# A nanobody against a YbgC/FadM thioesterase, replacement by replacement

The surface this nanobody covers is built around a helix near the target's C terminus, the loop that follows it and the edge of a neighbouring strand. The target is a YbgC/FadM family acyl-CoA thioesterase from Pseudomonadota.

Target sequence: MPIRVYYEDTDLSGVVYHANYLRFMERARTEFFRLAGVTKMADLESEEPTAWAIREVRASYLKPARVDDTLTVKTTLVAISGARIEAVQKIYAGDNLLMEGWIQACIITLKGQPRRLPQSLRDLLTPFLVETDT

Starting nanobody: QVQLVESGGGSVQAGGSLRLSCAASGSSVSILSMGWYRQAPGKQRELVAAITRDGREFYADFVKGRFTISRDNAKNTVYLQMNSLKPEDTAVYYCKASQEDSSDDGEVRVYWGQGTQVTVSS

Predicted structure:
Amino acid sequence: MPIRVYYEDTDLSGVVYHANYLRFMERARTEFFRLAGVTKMADLESEEPTAWAIREVRASYLKPARVDDTLTVKTTLVAISGARIEAVQKIYAGDNLLMEGWIQACIITLKGQPRRLPQSLRDLLTPFLVETDT
Amino acid sequence: QVQLVESGGGSVQAGGSLRLSCAASGSSVSILSMGWYRQAPGKQRELVAAITRDGREFYADFVKGRFTISRDNAKNTVYLQMNSLKPEDTAVYYCKASQEDSSDDGEVRVYWGQGTQVTVSS
Repeated sequence: MPIRVYYEDTDLSGVVYHANYLRFMERARTEFFRLAGVTKMADLESEEPTAWAIREVRASYLKPARVDDTLTVKTTLVAISGARIEAVQKIYAGDNLLMEGWIQACIITLKGQPRRLPQSLRDLLTPFLVETDT
Repeated sequence: QVQLVESGGGSVQAGGSLRLSCAASGSSVSILSMGWYRQAPGKQRELVAAITRDGREFYADFVKGRFTISRDNAKNTVYLQMNSLKPEDTAVYYCKASQEDSSDDGEVRVYWGQGTQVTVSS
């Protein structure tokens, strides 16, 4: 997924402010879900409404990005369980790895209680799973 | 547990066709998520096509309508029909199966075949 860096993405140092990489990752995850056929980020029509939530993020900021850089965010689904998914997300400028992240996501009720992933959702995501624990 | 054996690879001229087969054992293809991945030398393994347990099909953008995934439950086999082949399609093609563990926390397990070489010459 391509992203162009704009002036608003940078701080006084002239490089992308670190929190904005998380926003780029979120955009890439949304596009990944669309590719898989997941078109709703929340199920608000059911008797118990739910939405996606990020439970954990780990990030390593390796090299800076600057205004007018064209970045590529690569998303790899690496684990699916009954309650969680895990993805590795890497951000490149050309061949240069700038940022590496790992996220764990789950589904919560609107009051913040965790719920298991619906089977239909797991079925949609499973074709994209590349790595798992044995 | 699940074992996958690919066949049908080989050499073909640009514009030609090949049909890859993936014979599964240890589980039924009707209850697995099945897919085809490819890897060219020096490149990362990439998804080509997949079919879900309920028959939903997915194709990578570079396929552009040239490939079709299908499933034959009677033969416990998944196919990749590859038409209008290009030199860029040259790679080792891997069959993948995904199985949900019904006895645990629902963790999804992934199984790979050994791969079959596809070579497309110009």

Numbering runs sequentially along each chain and follows no antibody scheme. All structures and binding changes here come from computer prediction, and none has been measured at the bench.

At the start, the nanobody's A50, T52 and F58 gather around target P127, while its L47 and F58 rest on target F128. Nanobody K96 hydrogen-bonds to the target backbone at T126, P127 and L129, and CDR3 runs alongside target I80 and G82. Each mutant is made from the best design so far, the parent, and compared with it.

## Mutant 1: R53M, F58Y and S98N

With R53M and F58Y in CDR2 and S98N in CDR3, predicted affinity falls sharply. In the parent, R53 forms a salt bridge with target D123, F58 lies against target P127 and F128, and S98 grazes target T126. Methionine cannot pair with a carboxylate, and tyrosine brings a hydroxyl to a nonpolar contact. Either could be costly, but the mutant has no reliable docked structure, and the replacements cannot be separated.

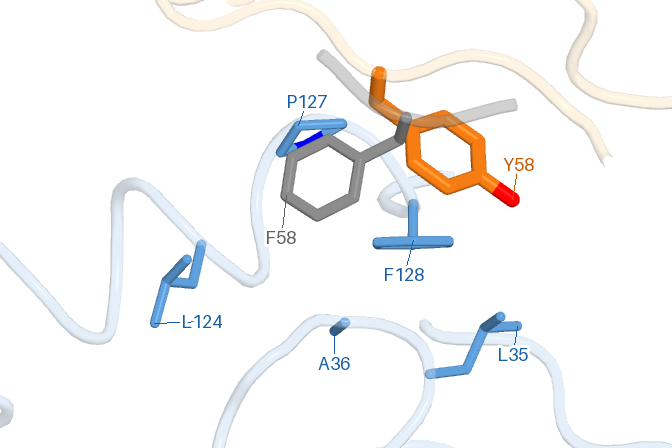
Position 58 in F58Y near target L35, P127 and F128, with the old side chain gray, the new one orange and target residues blue. Here and below, any dashes link polar atoms that lie close in one sampled model; only those that persist from model to model count as bonds in the text.

## Mutant 2: S33L

The CDR1 replacement S33L comes out far behind in the prediction. The parent's serine sits against target T126, whereas with leucine the nanobody cannot be placed with confidence. Because this replacement stands alone, the loss belongs to position 33. I infer that there is little room beside the helix for a larger side chain, though the missing hydroxyl may matter too.

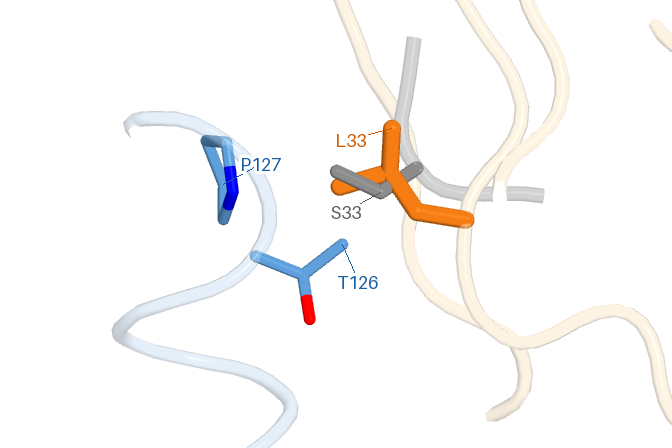
S33L beside target T126 and P127.

## Mutant 3: A50K and R56L

Together, A50K and R56L in CDR2 are expected to reduce affinity greatly. The parent's A50 touches the ring of target P127, and R56 leans on target L124. No dependable binding mode emerges for the mutant. A long, charged lysine seems a poor substitute for a methyl group against proline, although R56L may share the blame.

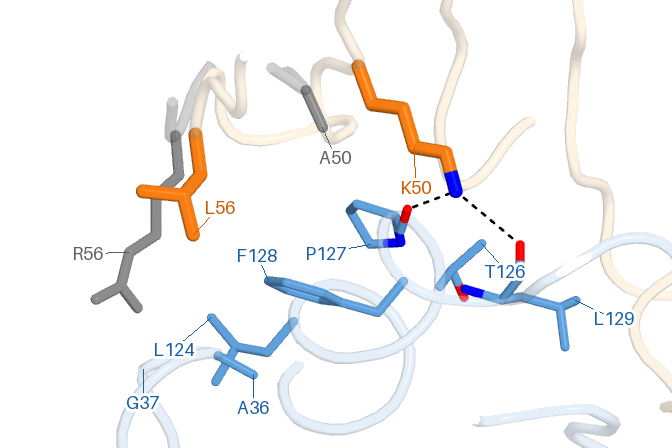
A50K and R56L with target L124, P127 and F128 among the surrounding residues.

## Mutant 4: R109L

Predicted affinity is essentially unchanged by R109L in CDR3. The arginine only brushes target T132, and leucine makes no lasting contact, so the positive charge appears dispensable. The starting design remains the parent.

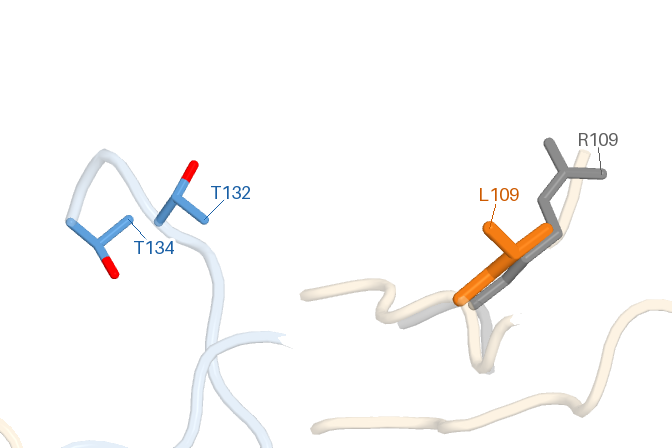
R109L near target T132 and T134.

## Mutant 5: S33N and R56G

Combining S33N in CDR1 with R56G in CDR2 decreases predicted affinity steeply. The parent uses these positions to touch target T126 and L124, respectively, and the mutant's placement is too uncertain to say what happens to either contact. Asparagine is polar but larger than serine, which fits the idea of tight space at position 33. Glycine, however, also removes a side chain and may loosen CDR2.

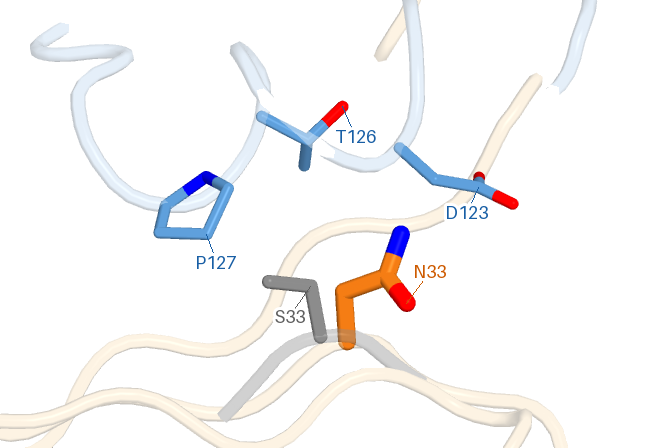
S33N with target D123, T126 and P127.

## Mutant 6: R53F and G106S

The mutant carrying R53F in CDR2 and G106S in CDR3 is far inferior by the score. Phenylalanine cannot reproduce the arginine's salt bridge to target D123. The parent's G106 only skims target I80, S81 and G82, and a serine there could alter the loop's shape. With no trustworthy complex to inspect, I suspect the lost charge pair but cannot isolate it.

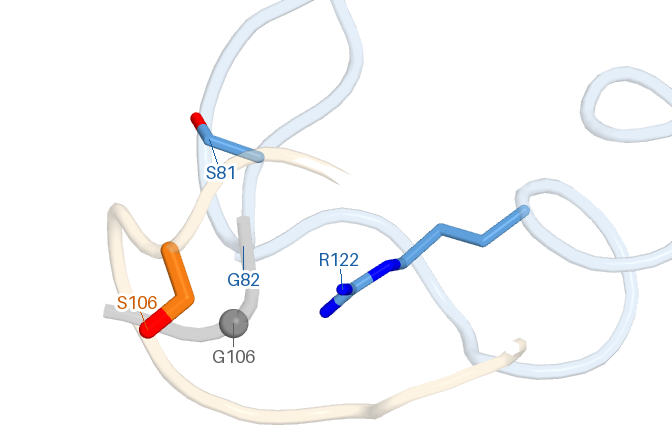
G106S near target S81, G82 and R122, with the mutant superimposed on the parent's bound position.

## Mutant 7: R53Y and F58Y

Placing tyrosines in CDR2 through R53Y and F58Y brings a large fall in predicted affinity. The nanobody again finds no convincing position. As in mutant 1, the partner for target D123 is neutralized and a hydroxyl is added to the ring that covers target P127 and F128. Since those changes recur together, their individual costs remain unknown.

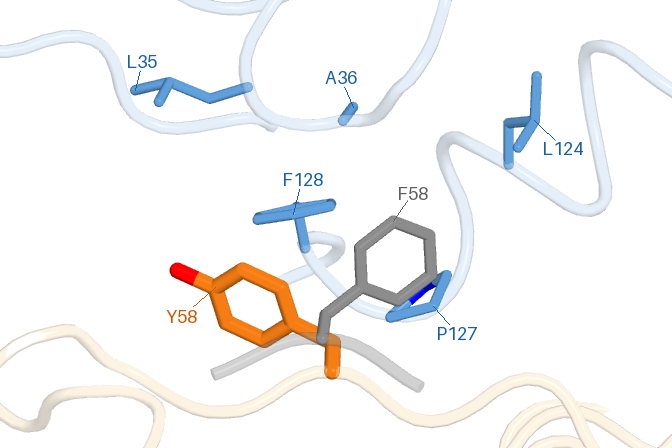
F58Y among target L35, A36, L124, P127 and F128.

## Mutant 8: R56H, G106D and V108T

With R56H in CDR2 and G106D and V108T in CDR3, predicted affinity rises. Where glycine made only glancing contact, D106 forms a salt bridge with target R116 and a backbone hydrogen bond to target R122. T108 keeps the valine's main-chain hydrogen bond with target I80 and its contact with target L129, but no longer packs against I80. H56 does not hold the arginine's contact with target L124 in this model.

An acid next to the target's arginines is the most appealing explanation, though no mutant tests it alone. All three replacements pass into the new parent.

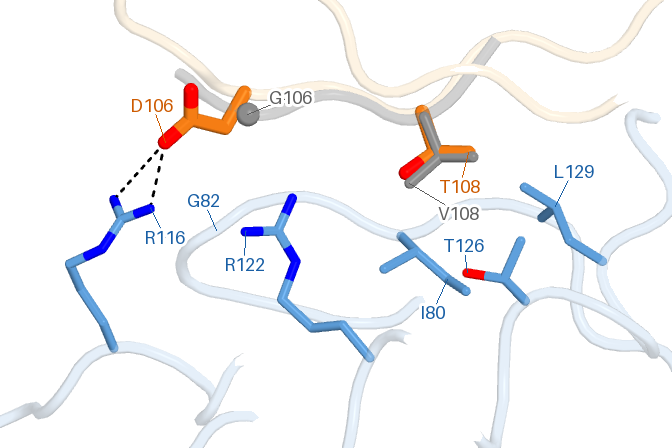
G106D and V108T with target I80, R116, R122 and L129.

## Mutant 9: E100D

Shortening a CDR3 acid with E100D decreases predicted affinity. Both side chains hydrogen-bond to target Q119, pair with target R122 and sit near the like charge of target D123. Elsewhere, nanobody T108 gains a hydrogen bond to R122, while nanobody T52 loses contact with target P127. Perhaps the shorter acid keeps its partners only by shifting the nanobody, but the local contacts do not explain the loss.

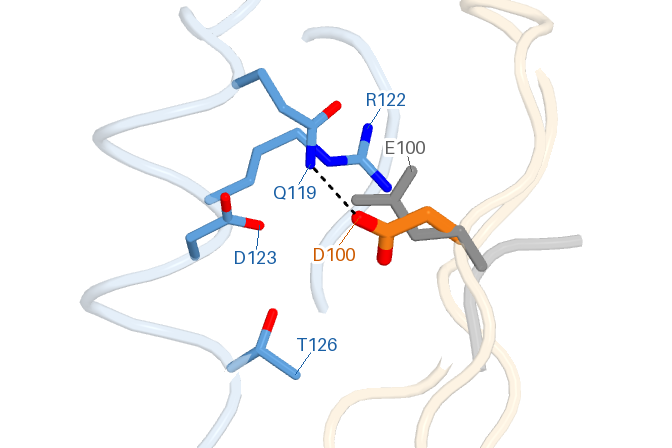
E100D beside target Q119, R122, D123 and T126.

## Mutant 10: S98P and V110R

The CDR3 pair S98P and V110R comes out well behind the parent in the prediction, by a large margin. S98 lies just within reach of target T126, and V110 rests on target L129 and E131. The mutant yields no reliable arrangement. Proline could distort the base of the loop, and arginine could disrupt a compact hydrophobic contact despite the nearby glutamate.

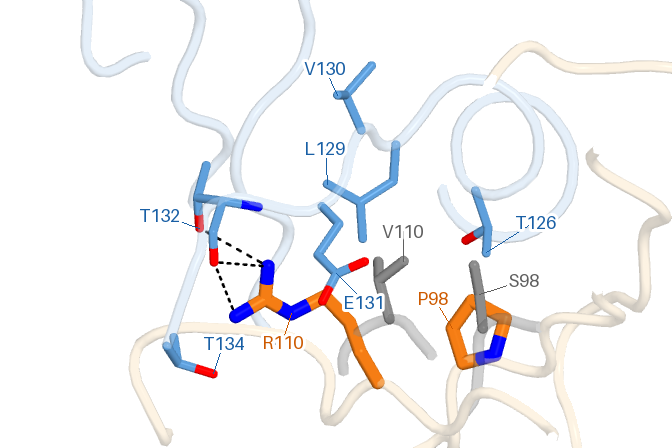
S98P and V110R along target T126, L129, V130 and E131.

## Mutant 11: R53S and D106Y

Predicted affinity falls a long way with R53S in CDR2 and D106Y in CDR3. In the parent, R53 pairs with target D123 and D106 with target R116. Neither new side chain can form a salt bridge, and the docking becomes uncertain. That is consistent with complementary charges mattering here, without showing which pair matters more.

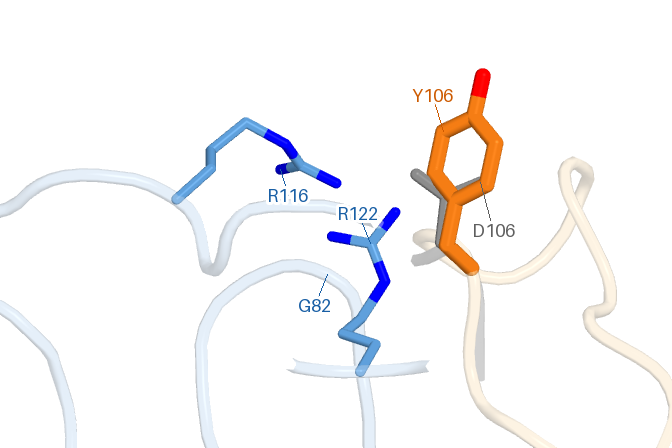
D106Y near target G82, R116 and R122.

## Mutant 12: T52H

On its own, T52H in CDR2 is expected to reduce affinity severely. Threonine fits against target P127, but the histidine mutant has no well-defined bound position. The likely reason is that an imidazole ring is too bulky for the space beside the proline.

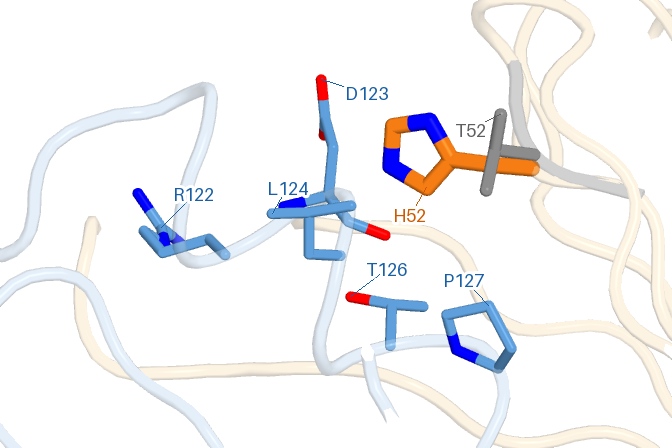
T52H near target D123, L124 and P127, with the mutant overlaid on the parent's bound position.

## Mutant 13: R53K and D105Y

R53K in CDR2 with D105Y in CDR3 is inferior by the score. Lysine preserves the salt bridge to target D123, while Y105 gives up the main-chain hydrogen bond to target G82 and finds no stable partner. Nanobody T108 picks up a hydrogen bond to target R122, and nanobody T52 slips off target P127.

The loss is smaller than in the mutants with a neutral residue at position 53. This supports keeping a positive charge there, although each of those mutants had other replacements too.

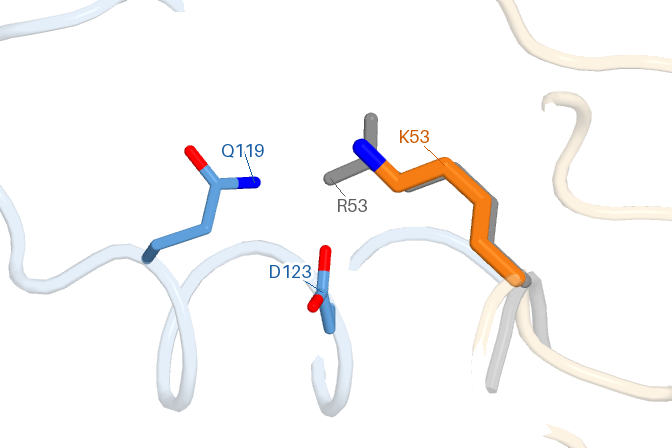
R53K with target Q119 and D123.

## Mutant 14: F58L

Predicted affinity decreases with F58L in CDR2. The parent's phenylalanine packs against target F128, and leucine touches both F128 and P127, so no contact is obviously missing. My inference is that a broad aromatic face suits this hydrophobic patch better than a smaller, branched side chain.

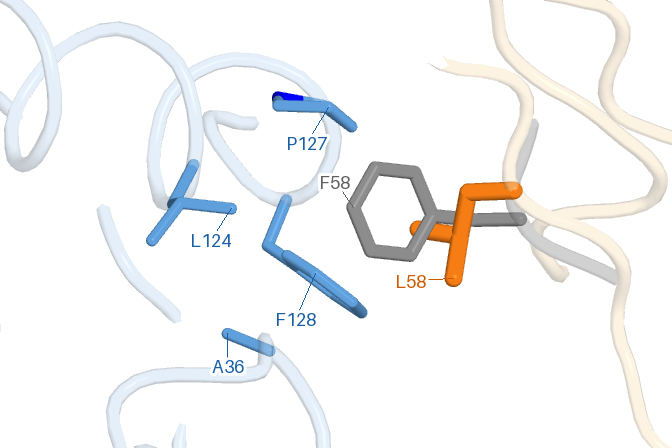
F58L facing target A36, L124, P127 and F128.

## Mutant 15: S98A and E107Y

The CDR3 replacements S98A and E107Y come out ahead in the prediction. Alanine, like serine, only grazes target T126. E107 had little contact with target I80 and S81, whereas Y107 lies on target A79 and S81 and hydrogen-bonds to target E86. Nanobody T108 gains a hydrogen bond to target R122, though D105 loses its backbone bond to target G82 and V110 leaves target E131.

A ring that covers the strand, with a hydroxyl in place of a negative charge near E86, plausibly accounts for the gain, but S98A may contribute. Both replacements are carried forward.

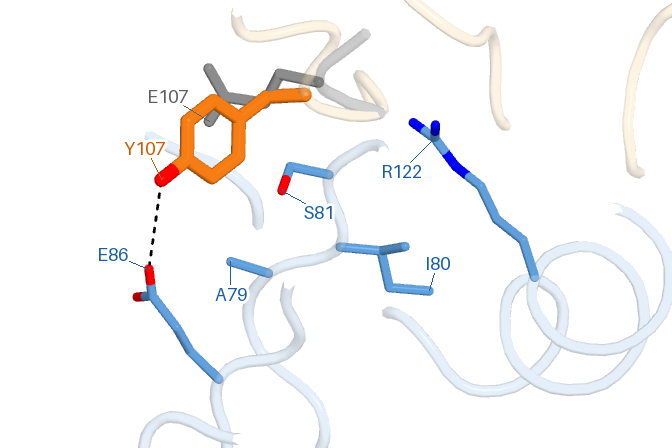
E107Y with target A79, I80, S81 and E86.

## Mutant 16: R109Y

Predicted affinity increases with R109Y in CDR3. The arginine scarcely reaches target T132 and the tyrosine has no persistent target contact, so direct interactions do not explain it. The differences lie elsewhere: nanobody L32 settles onto target D123 and T126, and nanobody S33 exchanges packing on T126 for a hydrogen bond. Nanobody D54 no longer sits close to the like charge of D123, while E100 loses some packing against target R122.

Leucine at this position made no difference in an earlier parent, so removing the charge is unlikely to be the whole story. Tyrosine may influence how the loops sit. This mutant becomes the parent.

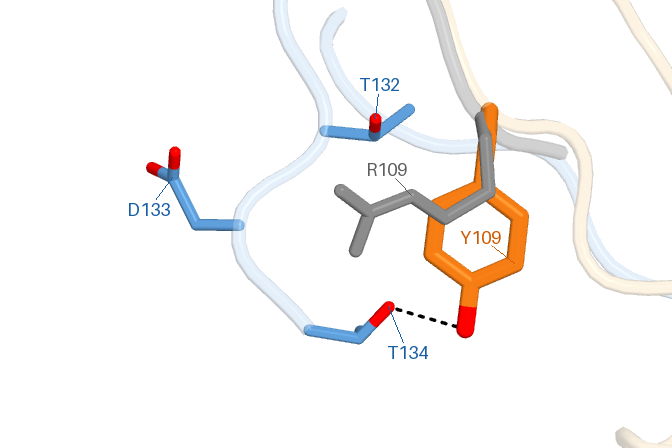
R109Y near target T132, D133 and T134.

## Mutant 17: L32K, S33R and Y107H

L32K and S33R in CDR1, combined with Y107H in CDR3, are expected to reduce affinity drastically. In the parent, L32 covers target D123 and T126, S33 bonds to T126 and touches target P127, and Y107 rests on target A79. The mutant cannot be docked with confidence. Long basic side chains might seem suited to D123, but enlarging position 33 again accompanies a large loss. The other two replacements could also contribute.

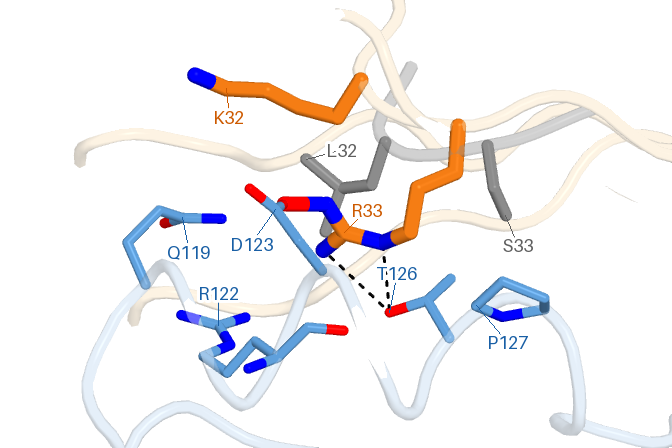
L32K and S33R facing target Q119, R122, D123, T126 and P127.

## The resulting design

The best design overall is mutant 16, which carries R56H, S98A, G106D, E107Y, V108T and R109Y. Its predicted affinity is far above that of the starting nanobody, and its interface is modelled with confidence.

Final nanobody: QVQLVESGGGSVQAGGSLRLSCAASGSSVSILSMGWYRQAPGKQRELVAAITRDGHEFYADFVKGRFTISRDNAKNTVYLQMNSLKPEDTAVYYCKAAQEDSSDDDYTYVYWGQGTQVTVSS

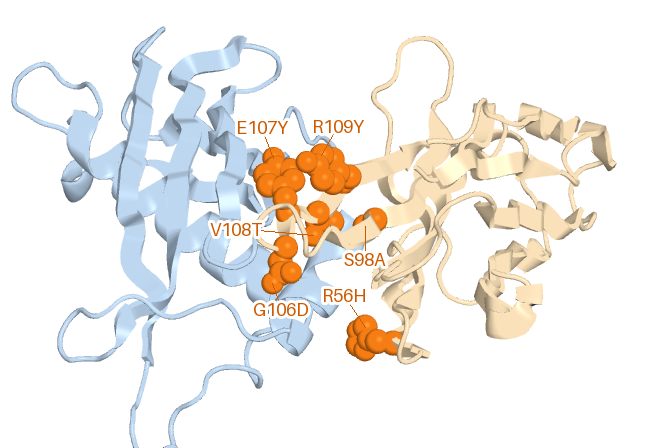
The whole final complex, with the target pale blue, the nanobody pale orange and side chains that differ from the start shown as orange spheres.

## What this target wants from a binder

Around target T126 and P127, the predictions favor small side chains: serine at binder position 33, alanine at 50 and threonine at 52. The evidence is most direct at 33 and 52, where a single larger residue is enough to upset the modelled complex. They also favor phenylalanine over leucine at binder position 58, against target L35 and F128. Binder Y37 and K96 hydrogen-bond to the target backbone in this region and L47 packs on F128, but none of these was varied.

The charged surface appears to call for matching charges: a basic residue at binder position 53 for target D123, glutamate rather than aspartate at 100 for target Q119 and R122, and acids at 105 and 106 around target R116 and R122. Along the strand and the following target loop, the favored design has binder Y107 on target A79, T108 pairing backbones with target I80, and V110 on target L129. Support for most of these comes from combined replacements. Tyrosine at binder position 109 is favored on its own, apparently indirectly.

The predictions chiefly warn against adding bulk around target T126 and P127 and against neutralizing the binder's salt-bridge partners. Even conservative replacements that keep their contacts, such as E100D and F58L, can lower predicted affinity.